The target was a PRD domain-containing protein from Staphylococcus, and the sequence below may be one domain of it. PRDs are regulatory domains found in many bacterial proteins that control sugar use. The binder was a 67-residue miniprotein with two helices joined by a loop. Structures and outcomes alike were computed: whether a change strengthened or weakened binding was predicted by computer and never confirmed by measurement.

Target sequence: MDYTRLIIISTLPKDEIGFIAMHIVNASLDENIANIYEITKIIKSMLDIVRYHFNLAINEDELNYSRFMTHLKFFSQRLISHQSLNEVTDESLLEALKQKHAKSDACVDKIADFLLKHYHHQLSNDERVYLILHIARLLK

Starting binder sequence: DEDQAEVSVLVQRLARQRLRQFIRRRRARGEEESEEEAIRDLRRFLRELNVEIYKLIFRFLERRRSQ

Predicted structure:
Amino acid sequence: MDYTRLIIISTLPKDEIGFIAMHIVNASLDENIANIYEITKIIKSMLDIVRYHFNLAINEDELNYSRFMTHLKFFSQRLISHQSLNEVTDESLLEALKQKHAKSDACVDKIADFLLKHYHHQLSNDERVYLILHIARLLK
Amino acid sequence: DEDQAEVSVLVQRLARQRLRQFIRRRRARGEEESEEEAIRDLRRFLRELNVEIYKLIFRFLERRRSQ
Repeated sequence: MDYTRLIIISTLPKDEIGFIAMHIVNASLDENIANIYEITKIIKSMLDIVRYHFNLAINEDELNYSRFMTHLKFFSQRLISHQSLNEVTDESLLEALKQKHAKSDACVDKIADFLLKHYHHQLSNDERVYLILHIARLLK
Repeated sequence: DEDQAEVSVLVQRLARQRLRQFIRRRRARGEEESEEEAIRDLRRFLRELNVEIYKLIFRFLERRRSQ
């Protein structure tokens, strides 16, 4: 946050960081819980598709699982906020990645169908590449 | 709906608990902290709380049966 009214109060005593935290948390909880709840529902649905497609056992303590969940969270946040990415992936690049990661691509097709049916969201080429690569990394 | 309302109660309880712990920890800190370090600690707290909230909601959804 490069321009902030909070930073203008930069001479704060140490104890005031706790009061600032209290204000921020209290002010944001009611507005954000519904959004976080919906984002989490999307995360769970996509993870379930991946788990069932590959018959994966869930281990919440594994680094690969935690990393994958973080990427699903970023993806789901962008989807809910309707943020578009710059479209830089052309069709020939996408097709090459689909061939290289065919197992992951098959799973992404199921995710794409879910998002289209339930969220009316059509995956872009960039979004498909993102999901293909992170699923491929999870499987290693 | 009722599940979202229940989740809201659980999230608020978690957030209050973590906030009390953070404030207690802030009061116990020594005199050597710069303002930049204090702001970095606040940002870390908020980020970690956000992660915990997502985990809480995810576990709530995992435990819920379709019945």

The site lay almost entirely on helices of the target. Its middle was greasy, with Ile17, Ala21, Ile24, Val25, Leu29, Ile33, Ile36 and Ile39, and Tyr37 and Met69 added larger surfaces. Charged residues ringed this patch, including Asp30, Lys41, Lys44, Asp48, Arg51 and Lys73. Both binder helices lay across it. Changes below are numbered on the binder, and each candidate is compared with the current lead, which at first was the starting design.

## p.Phe22Ile with p.Leu61Tyr

For p.Phe22Ile with p.Leu61Tyr, the predicted outcome was a large loss of affinity. The lead stayed the starting design. There, Phe22 on helix 1 rested against target Ile17, Gly18 and Ala21, while Leu61 on helix 2 covered Tyr37, Thr40, Lys41 and Lys44. The model could not place the changed binder reliably, so its new contacts cannot be read. Isoleucine lacks phenylalanine's ring and tyrosine is bulkier than leucine, so a poorer fit is a plausible reason, but the two effects cannot be separated.

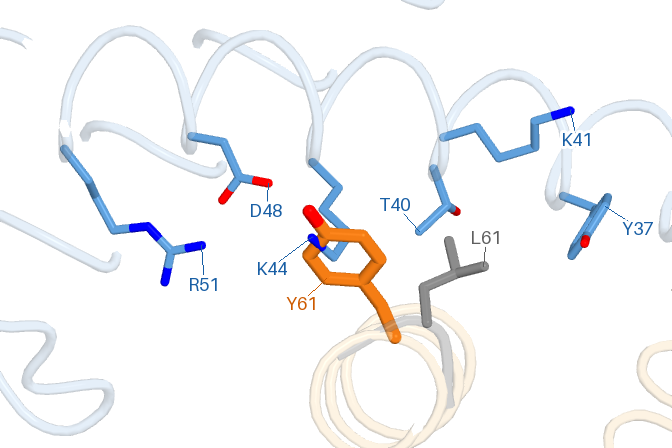
Binder change p.Leu61Tyr, with the old side chain in gray, the new one in orange and target residues, including Tyr37, Thr40, Lys41 and Lys44, in blue. Each close-up shows one of several predicted models, with close polar atoms joined by dashes; the description keeps to bonds found in a majority of the models.

## p.Ile23Val with p.Tyr54Trp

This candidate carried p.Ile23Val and p.Tyr54Trp, and was predicted to underperform the current lead by a wide margin in binding the target. The lead was unchanged. Ile23 on helix 1 had sat against target Gly18, which the shorter valine only grazed. Tyr54 on helix 2 had covered Ile36, Ile39, Ile43 and Lys73 and hydrogen-bonded to Gln77. Tryptophan kept all but Ile43 and the hydrogen bond. Nearby, Asn50 lost its hydrogen bond to Lys73. The larger tryptophan probably fitted this pocket less well, though the valine may have contributed.

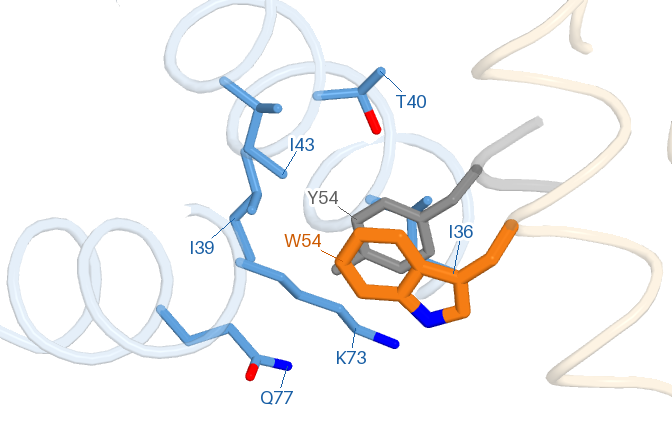
Binder change p.Tyr54Trp beside target residues Ile36, Ile39, Ile43, Lys73 and Gln77.

## p.Glu35Tyr

Predicted affinity class for p.Glu35Tyr: essentially unaltered. The lead was kept as it was. Glu35, near the start of helix 2, made only slight contact with target Ser10, Thr11 and Leu12, and tyrosine did no more. Elsewhere, Gln12 lost its hydrogen bond to target Asp30. The likely reason for the flat result is that this position sat at the margin, where even a large switch from acid to aromatic ring met little of the target.

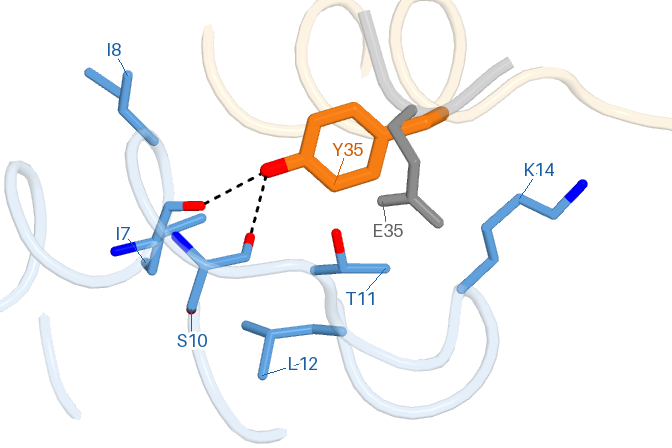
Binder change p.Glu35Tyr near target residues Ser10, Thr11 and Leu12.

## p.Glu33Leu with p.Leu61Met

Here p.Glu33Leu and p.Leu61Met were evaluated together, and the resulting binder was predicted to be a looser binder of the target than the current lead. The lead did not change. Glu33, in the loop, had only brushed target Lys14, and leucine made no lasting contact. Met61 still touched the same four residues as Leu61: Tyr37, Thr40, Lys41 and Lys44. The whole pose shifted, however, and Phe22 lost its contact with Gly18. The local contacts do not explain the loss, and neither change can be singled out.

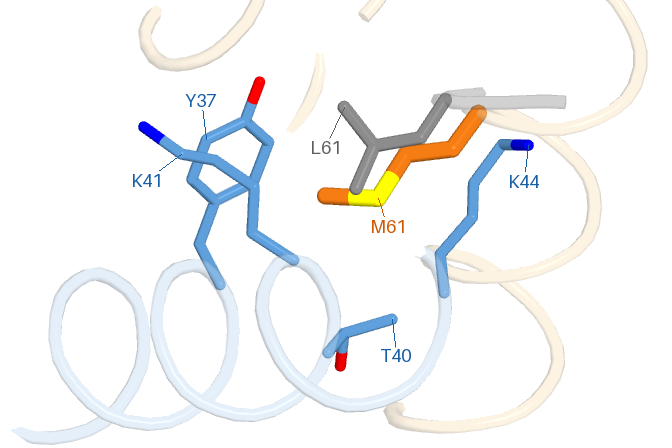
Binder change p.Leu61Met against target residues Tyr37, Thr40, Lys41 and Lys44.

## p.Gln4Leu

For p.Gln4Leu, the predicted outcome was a gain of affinity. The change was carried forward, and the starting design plus Leu4 became the current lead. Position 4 lies near the beginning of helix 1, against target Ala34 and Tyr37. Both glutamine and leucine touched those two residues, so the list of neighbors did not change. Two contacts disappeared elsewhere: Gln12 with Asp30, and Phe22 with Gly18. The gain probably reflects chemistry, since greasy leucine suits alanine and a tyrosine ring better than polar glutamine does.

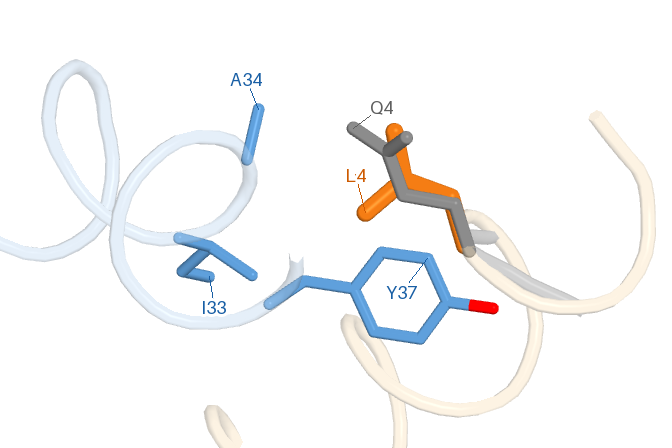
Binder change p.Gln4Leu beside target residues Ile33, Ala34 and Tyr37.

## p.Glu35Arg

This candidate carried p.Glu35Arg, and was predicted to roughly match the current lead in binding the target. The lead, with Leu4, stayed in place. Glu35 had made only faint contact with target Ile9 and Ser10. Arginine, with the opposite charge, formed a salt bridge with target Glu16, while Ile23 on helix 1 lost its contact with Gly18. A salt bridge at an exposed edge often adds little, because both charges must give up water to form it, and that may be why the new contact brought no clear gain.

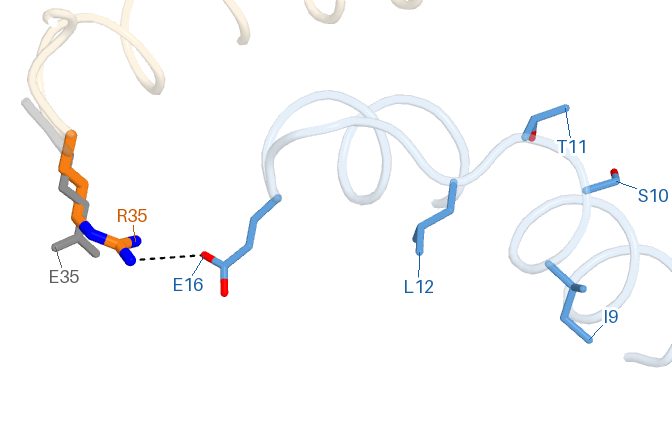
Binder change p.Glu35Arg near target residues Ser10, Thr11 and Glu16.

## p.Tyr54Trp with p.Ile57Leu

Predicted affinity class for p.Tyr54Trp with p.Ile57Leu: severely compromised. The lead was retained. These residues were neighbors on helix 2: Tyr54 lay against target Ile36, Ile39, Ile43 and Lys73, and Ile57 against Ile36, Tyr37 and Thr40. No trustworthy pose came out for the changed binder, so the fate of these contacts is unknown. Two reshaped side chains side by side could plausibly have upset the packing around Ile36, but the candidate does not show which mattered more.

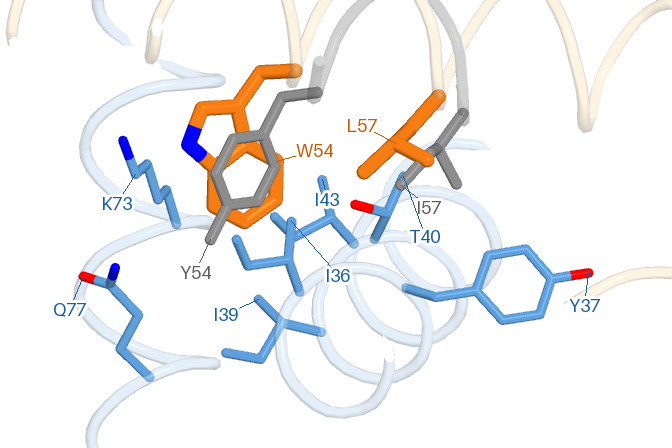
Binder changes p.Tyr54Trp and p.Ile57Leu over target residues Ile36, Tyr37, Ile39, Thr40, Ile43 and Lys73.

## p.Asp3Glu with p.Phe58His

Here p.Asp3Glu and p.Phe58His were evaluated together, and the resulting binder was predicted to be a far looser binder of the target than the current lead. The lead was unchanged. Asp3, at the start of helix 1, had merely skimmed target Tyr37, and glutamate gained a hydrogen bond to it. Phe58 on helix 2 had filled a space among Thr40, Lys44, Leu47 and Met69, of which histidine kept only Thr40. Histidine is smaller and more polar than phenylalanine, a likely reason for the loss, though the pairing leaves some doubt.

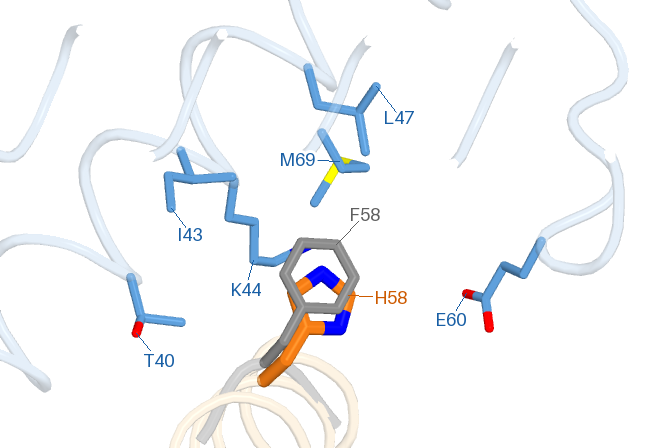
Binder change p.Phe58His among target residues Thr40, Lys44, Leu47 and Met69.

## p.Tyr54Arg

For p.Tyr54Arg, the predicted outcome was a large loss of affinity. The lead remained the design with Leu4. Tyr54 had rested on target Ile36, Ile39, Ile43 and Lys73. Arginine held none of that packing and instead placed its positive charge close to the positive charge of Lys73. Asn50, one turn earlier on helix 2, also lost its hydrogen bond to Lys73. As the only change made, this ties the loss to position 54, and the likely cause is a charged side chain replacing an aromatic one on a greasy surface beside a lysine.

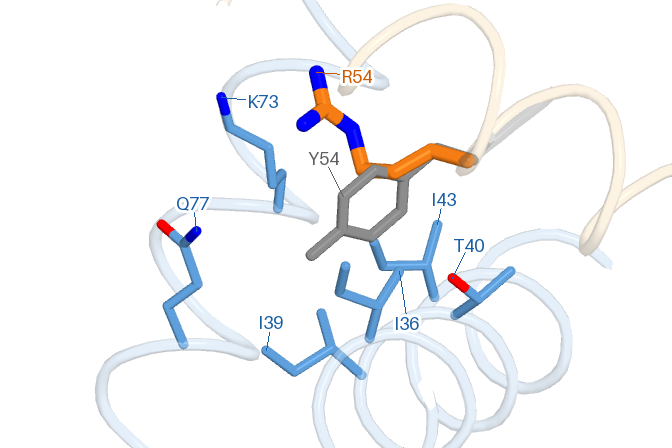
Binder change p.Tyr54Arg beside target residues Ile36, Ile39, Ile43 and Lys73.

## p.Val11Leu with p.Glu35Ala

This candidate carried p.Val11Leu and p.Glu35Ala, and was predicted to underperform the current lead in binding the target. The lead was kept. Val11 on helix 1 faced target Ile33, and the longer leucine still touched it. Alanine at position 35 gave up the faint contacts glutamate had made with Ile9 and Ser10. On helix 2, Ile53 came away from Ile36. These small differences do not clearly account for the result, and the two changes were not separated.

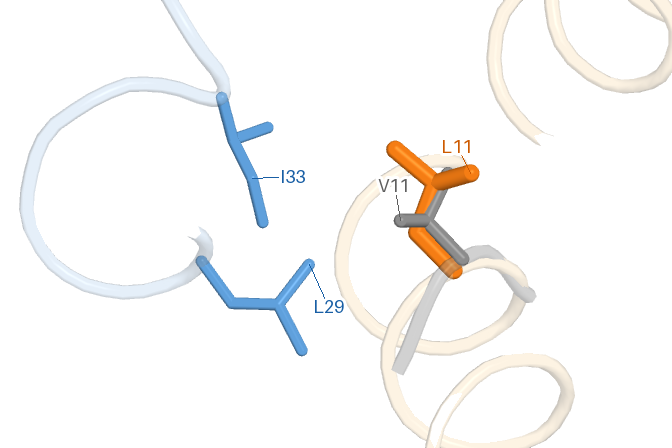
Binder change p.Val11Leu beside target residues Leu29 and Ile33.

## p.Tyr54Leu

Predicted affinity class for p.Tyr54Leu: severely compromised. The lead did not change. Leucine is greasy, as this surface seems to require, yet it lost tyrosine's contacts with target Ile36, Ile39, Ile43 and Lys73 and touched only Thr40. Asn50 lost its hydrogen bond to Lys73, and Ile53 its contact with Ile36. The likely reason is size and shape: leucine has no aromatic ring with which to span the surface that tyrosine covered.

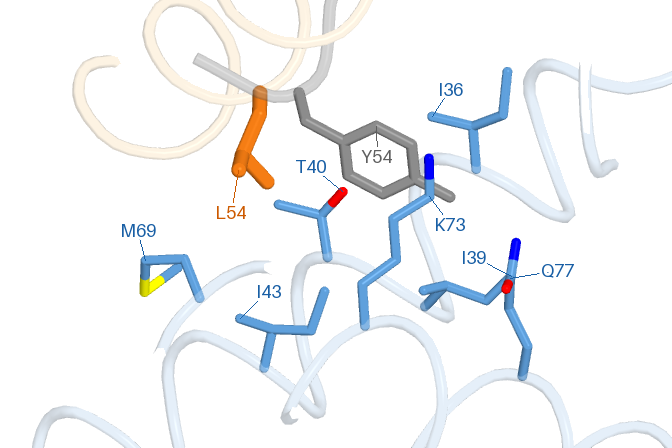
Binder change p.Tyr54Leu beside target residues Ile36, Ile39, Thr40, Ile43 and Lys73.

## p.Gln12Arg with p.Arg65Asp

Here p.Gln12Arg and p.Arg65Asp were evaluated together, and the resulting binder was predicted to be a tighter binder of the target than the current lead. Both changes were carried forward, so the lead now held Leu4, Arg12 and Asp65. Gln12 on helix 1 had only grazed target Leu29 and Ile33. Arginine lay against Leu29 and formed a salt bridge with Asp30. Near the end of helix 2, Arg65 had paired with Asp48 but sat close to the like charges of Lys44 and Arg51. Aspartate paired with Lys44 instead, though it sat near Asp48. Better charge matching is a reasonable explanation, but the gain cannot be divided between the two.

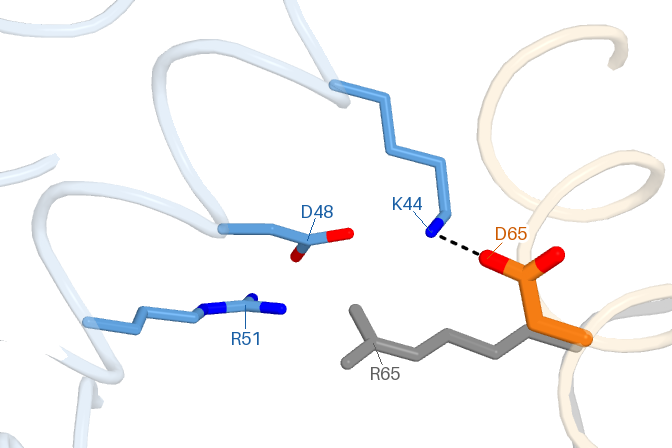
Binder change p.Arg65Asp among target residues Lys44, Asp48 and Arg51.

## p.Arg12Tyr

For p.Arg12Tyr, the predicted outcome was essentially no change in affinity. The lead kept Arg12. Tyrosine gave up the salt bridge with target Asp30 but formed hydrogen bonds to that residue's side chain and backbone. It also stayed against Leu29 and reached Ile33. The added hydrogen bonding and greasy contact may have made up for the lost charge pairing.

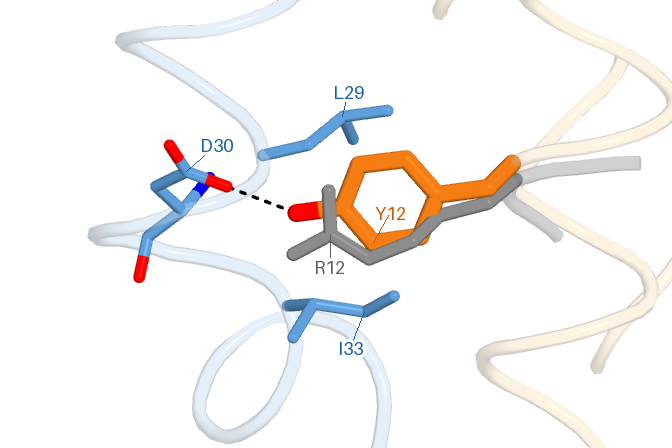
Binder change p.Arg12Tyr beside target residues Leu29, Asp30 and Ile33.

## p.Leu4Tyr with p.Leu61Asp

This candidate carried p.Leu4Tyr and p.Leu61Asp, and was predicted to underperform the current lead by a wide margin in binding the target. The lead was unchanged. Tyr4 kept Leu4's contacts with target Ala34 and Tyr37 and added Ile33. Asp61, by contrast, lost Leu61's hold on Tyr37, Thr40 and Lys41 and only skimmed Lys44. Asn50 also lost its hydrogen bond to Lys73. A short, charged side chain is a poor substitute for leucine's greasy packing, which may explain much of the loss, but Tyr4 was not tested alone.

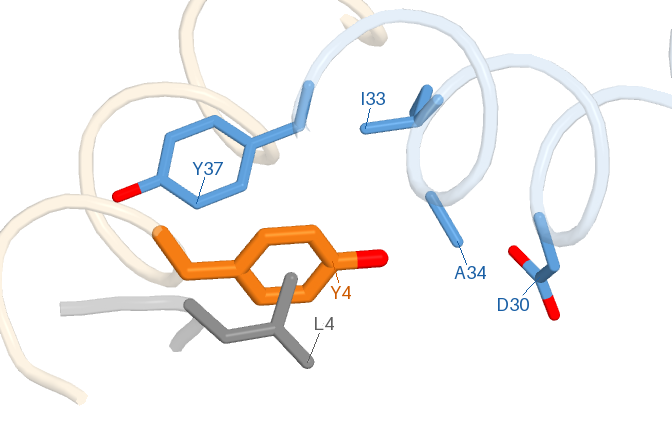
Binder change p.Leu4Tyr beside target residues Ile33, Ala34 and Tyr37.

## p.Val11Leu with p.Tyr54Trp

Predicted affinity class for p.Val11Leu with p.Tyr54Trp: severely compromised. The lead was retained. Val11 had touched target Leu29 and Ile33, and leucine kept only Ile33. Trp54 again held Ile36, Ile39 and Lys73 but not Ile43. The binder also settled in a shifted pose, in which Arg12 lost Leu29 and Phe22 lost Ile17. Tryptophan's bulk may have been hard to fit at position 54, but the shift and the second change leave the cause uncertain.

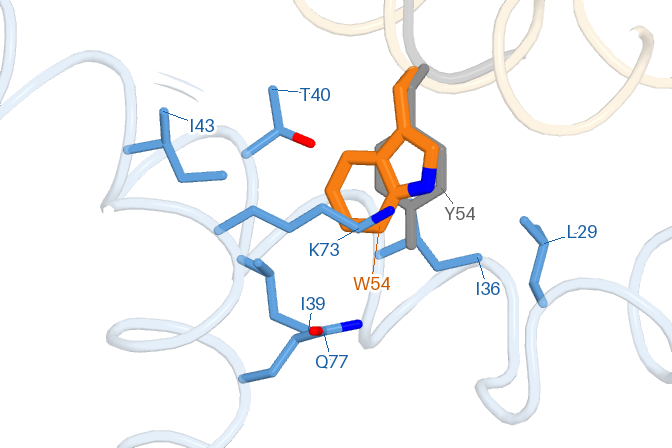
Binder change p.Tyr54Trp in the shifted pose, near target residues Ile36, Ile39, Ile43 and Lys73.

## p.Ile57Val

Here p.Ile57Val was evaluated, and the resulting binder was predicted to be about as tight a binder of the target as the current lead. The lead kept Ile57. Valine still lay against target Tyr37 and Thr40 but no longer reached Ile36, a contact that Ile53 picked up. Tyr54 lost Ile43, while Ser8 and Arg12 both gained Ile33. Valine is only slightly smaller than isoleucine and just as greasy, which probably explains why so little changed.

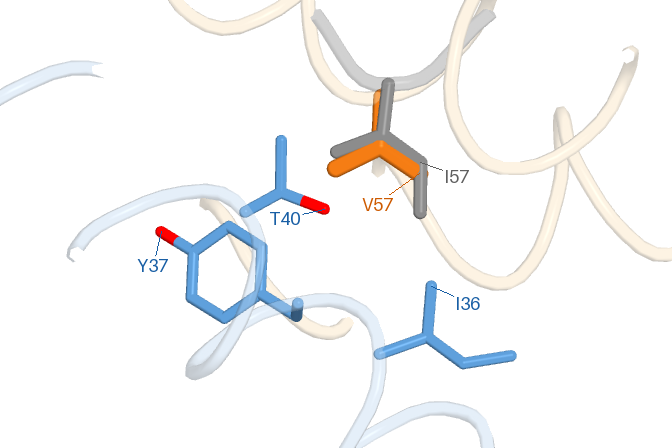
Binder change p.Ile57Val beside target residues Ile36, Tyr37 and Thr40.

## p.Arg12Lys with p.Leu61Gln

For p.Arg12Lys with p.Leu61Gln, the predicted outcome was a loss of affinity. The lead did not change. Lys12 preserved the salt bridge with target Asp30 and the contact with Leu29, and added Ile33. Gln61 hydrogen-bonded to Thr40 and to the backbone of Tyr37, but lost the contact with Lys44. Farther away, Leu4 lost Ala34 and Asn50 lost its hydrogen bond to Lys73. Polar glutamine may pay more to leave water than leucine does, which could outweigh its new hydrogen bonds, though the lysine cannot be excluded as a cause.

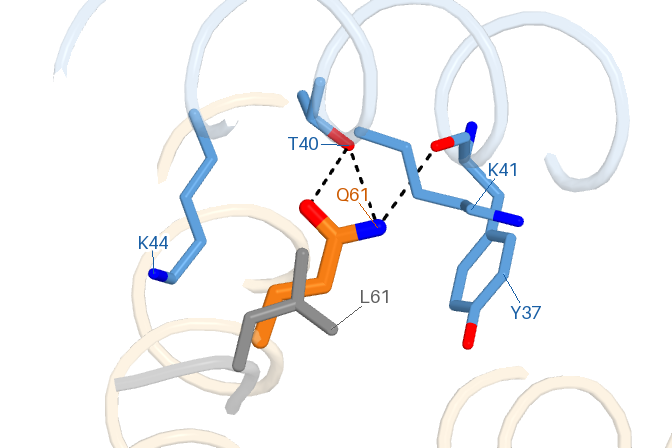
Binder change p.Leu61Gln beside target residues Tyr37, Thr40, Lys41 and Lys44.

## p.Glu33Thr

This candidate carried p.Glu33Thr, and was predicted to roughly match the current lead in binding the target. The lead therefore kept Glu33. Neither glutamate nor threonine made lasting contact with the target from this loop position. The one difference was at Glu31, whose backbone gained a hydrogen bond to target Lys14. With the side chain at position 33 largely clear of the target, its chemistry probably had little influence.

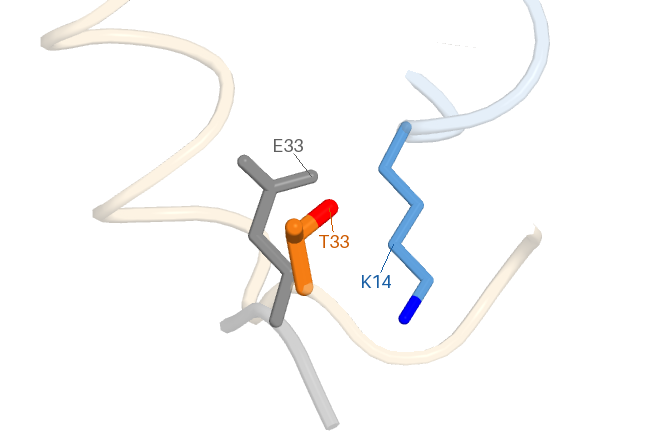
Binder change p.Glu33Thr in the loop near target residue Lys14.

## The final design

The best design overall was the starting binder with p.Gln4Leu, p.Gln12Arg and p.Arg65Asp. It was predicted to bind far better than the start, and its modelled interface was confident.

Final binder sequence: DEDLAEVSVLVRRLARQRLRQFIRRRRARGEEESEEEAIRDLRRFLRELNVEIYKLIFRFLERRDSQ

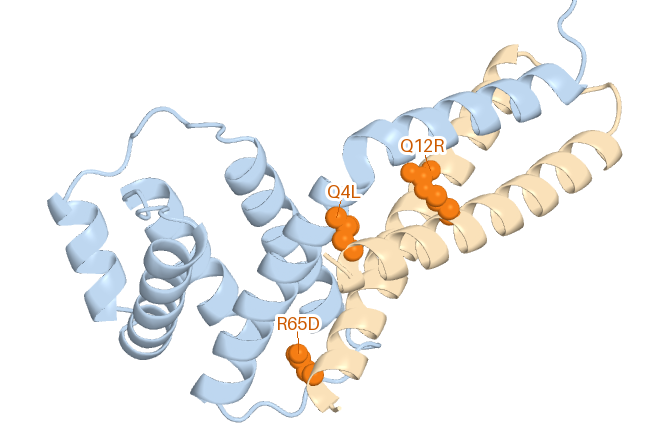
The whole final complex, with the target in pale blue, the binder in pale orange and the changed side chains Leu4, Arg12 and Asp65 as orange spheres.

## What this target wants from a binder

The predictions favor a greasy stripe along both helices, with charges matched at its edges. Position 54 gave the clearest lesson. Tyrosine was favored against Ile36, Ile39, Ile43 and Lys73, and arginine and leucine each caused a large predicted loss on their own. Tryptophan also did badly, but always alongside another change.

Near Tyr37, Thr40 and Lys44, the predictions favor keeping Leu61 and Phe58. Every replacement tried there came with a predicted loss, though always in company, so the size of each effect is unknown. The same caution applies to Phe22 over Ile17, Gly18 and Ala21. Position 57 accepted valine in place of isoleucine. At position 4, leucine was favored over glutamine beside Ala34 and Tyr37.

At the rim, position 12 suits a side chain that can engage Asp30, and arginine and tyrosine were predicted to serve about equally well. An acid at position 65 can pair with Lys44, but its benefit was seen only together with Arg12. Positions 33 and 35 tolerated the changes tried there alone, so they offer freedom more than affinity.

What the predictions advise against is a positive charge beside Lys73, and small, polar or charged side chains where the binder must cover the greasy surface. New hydrogen bonds or salt bridges did not reliably bring a predicted gain, least of all where greasy packing was lost.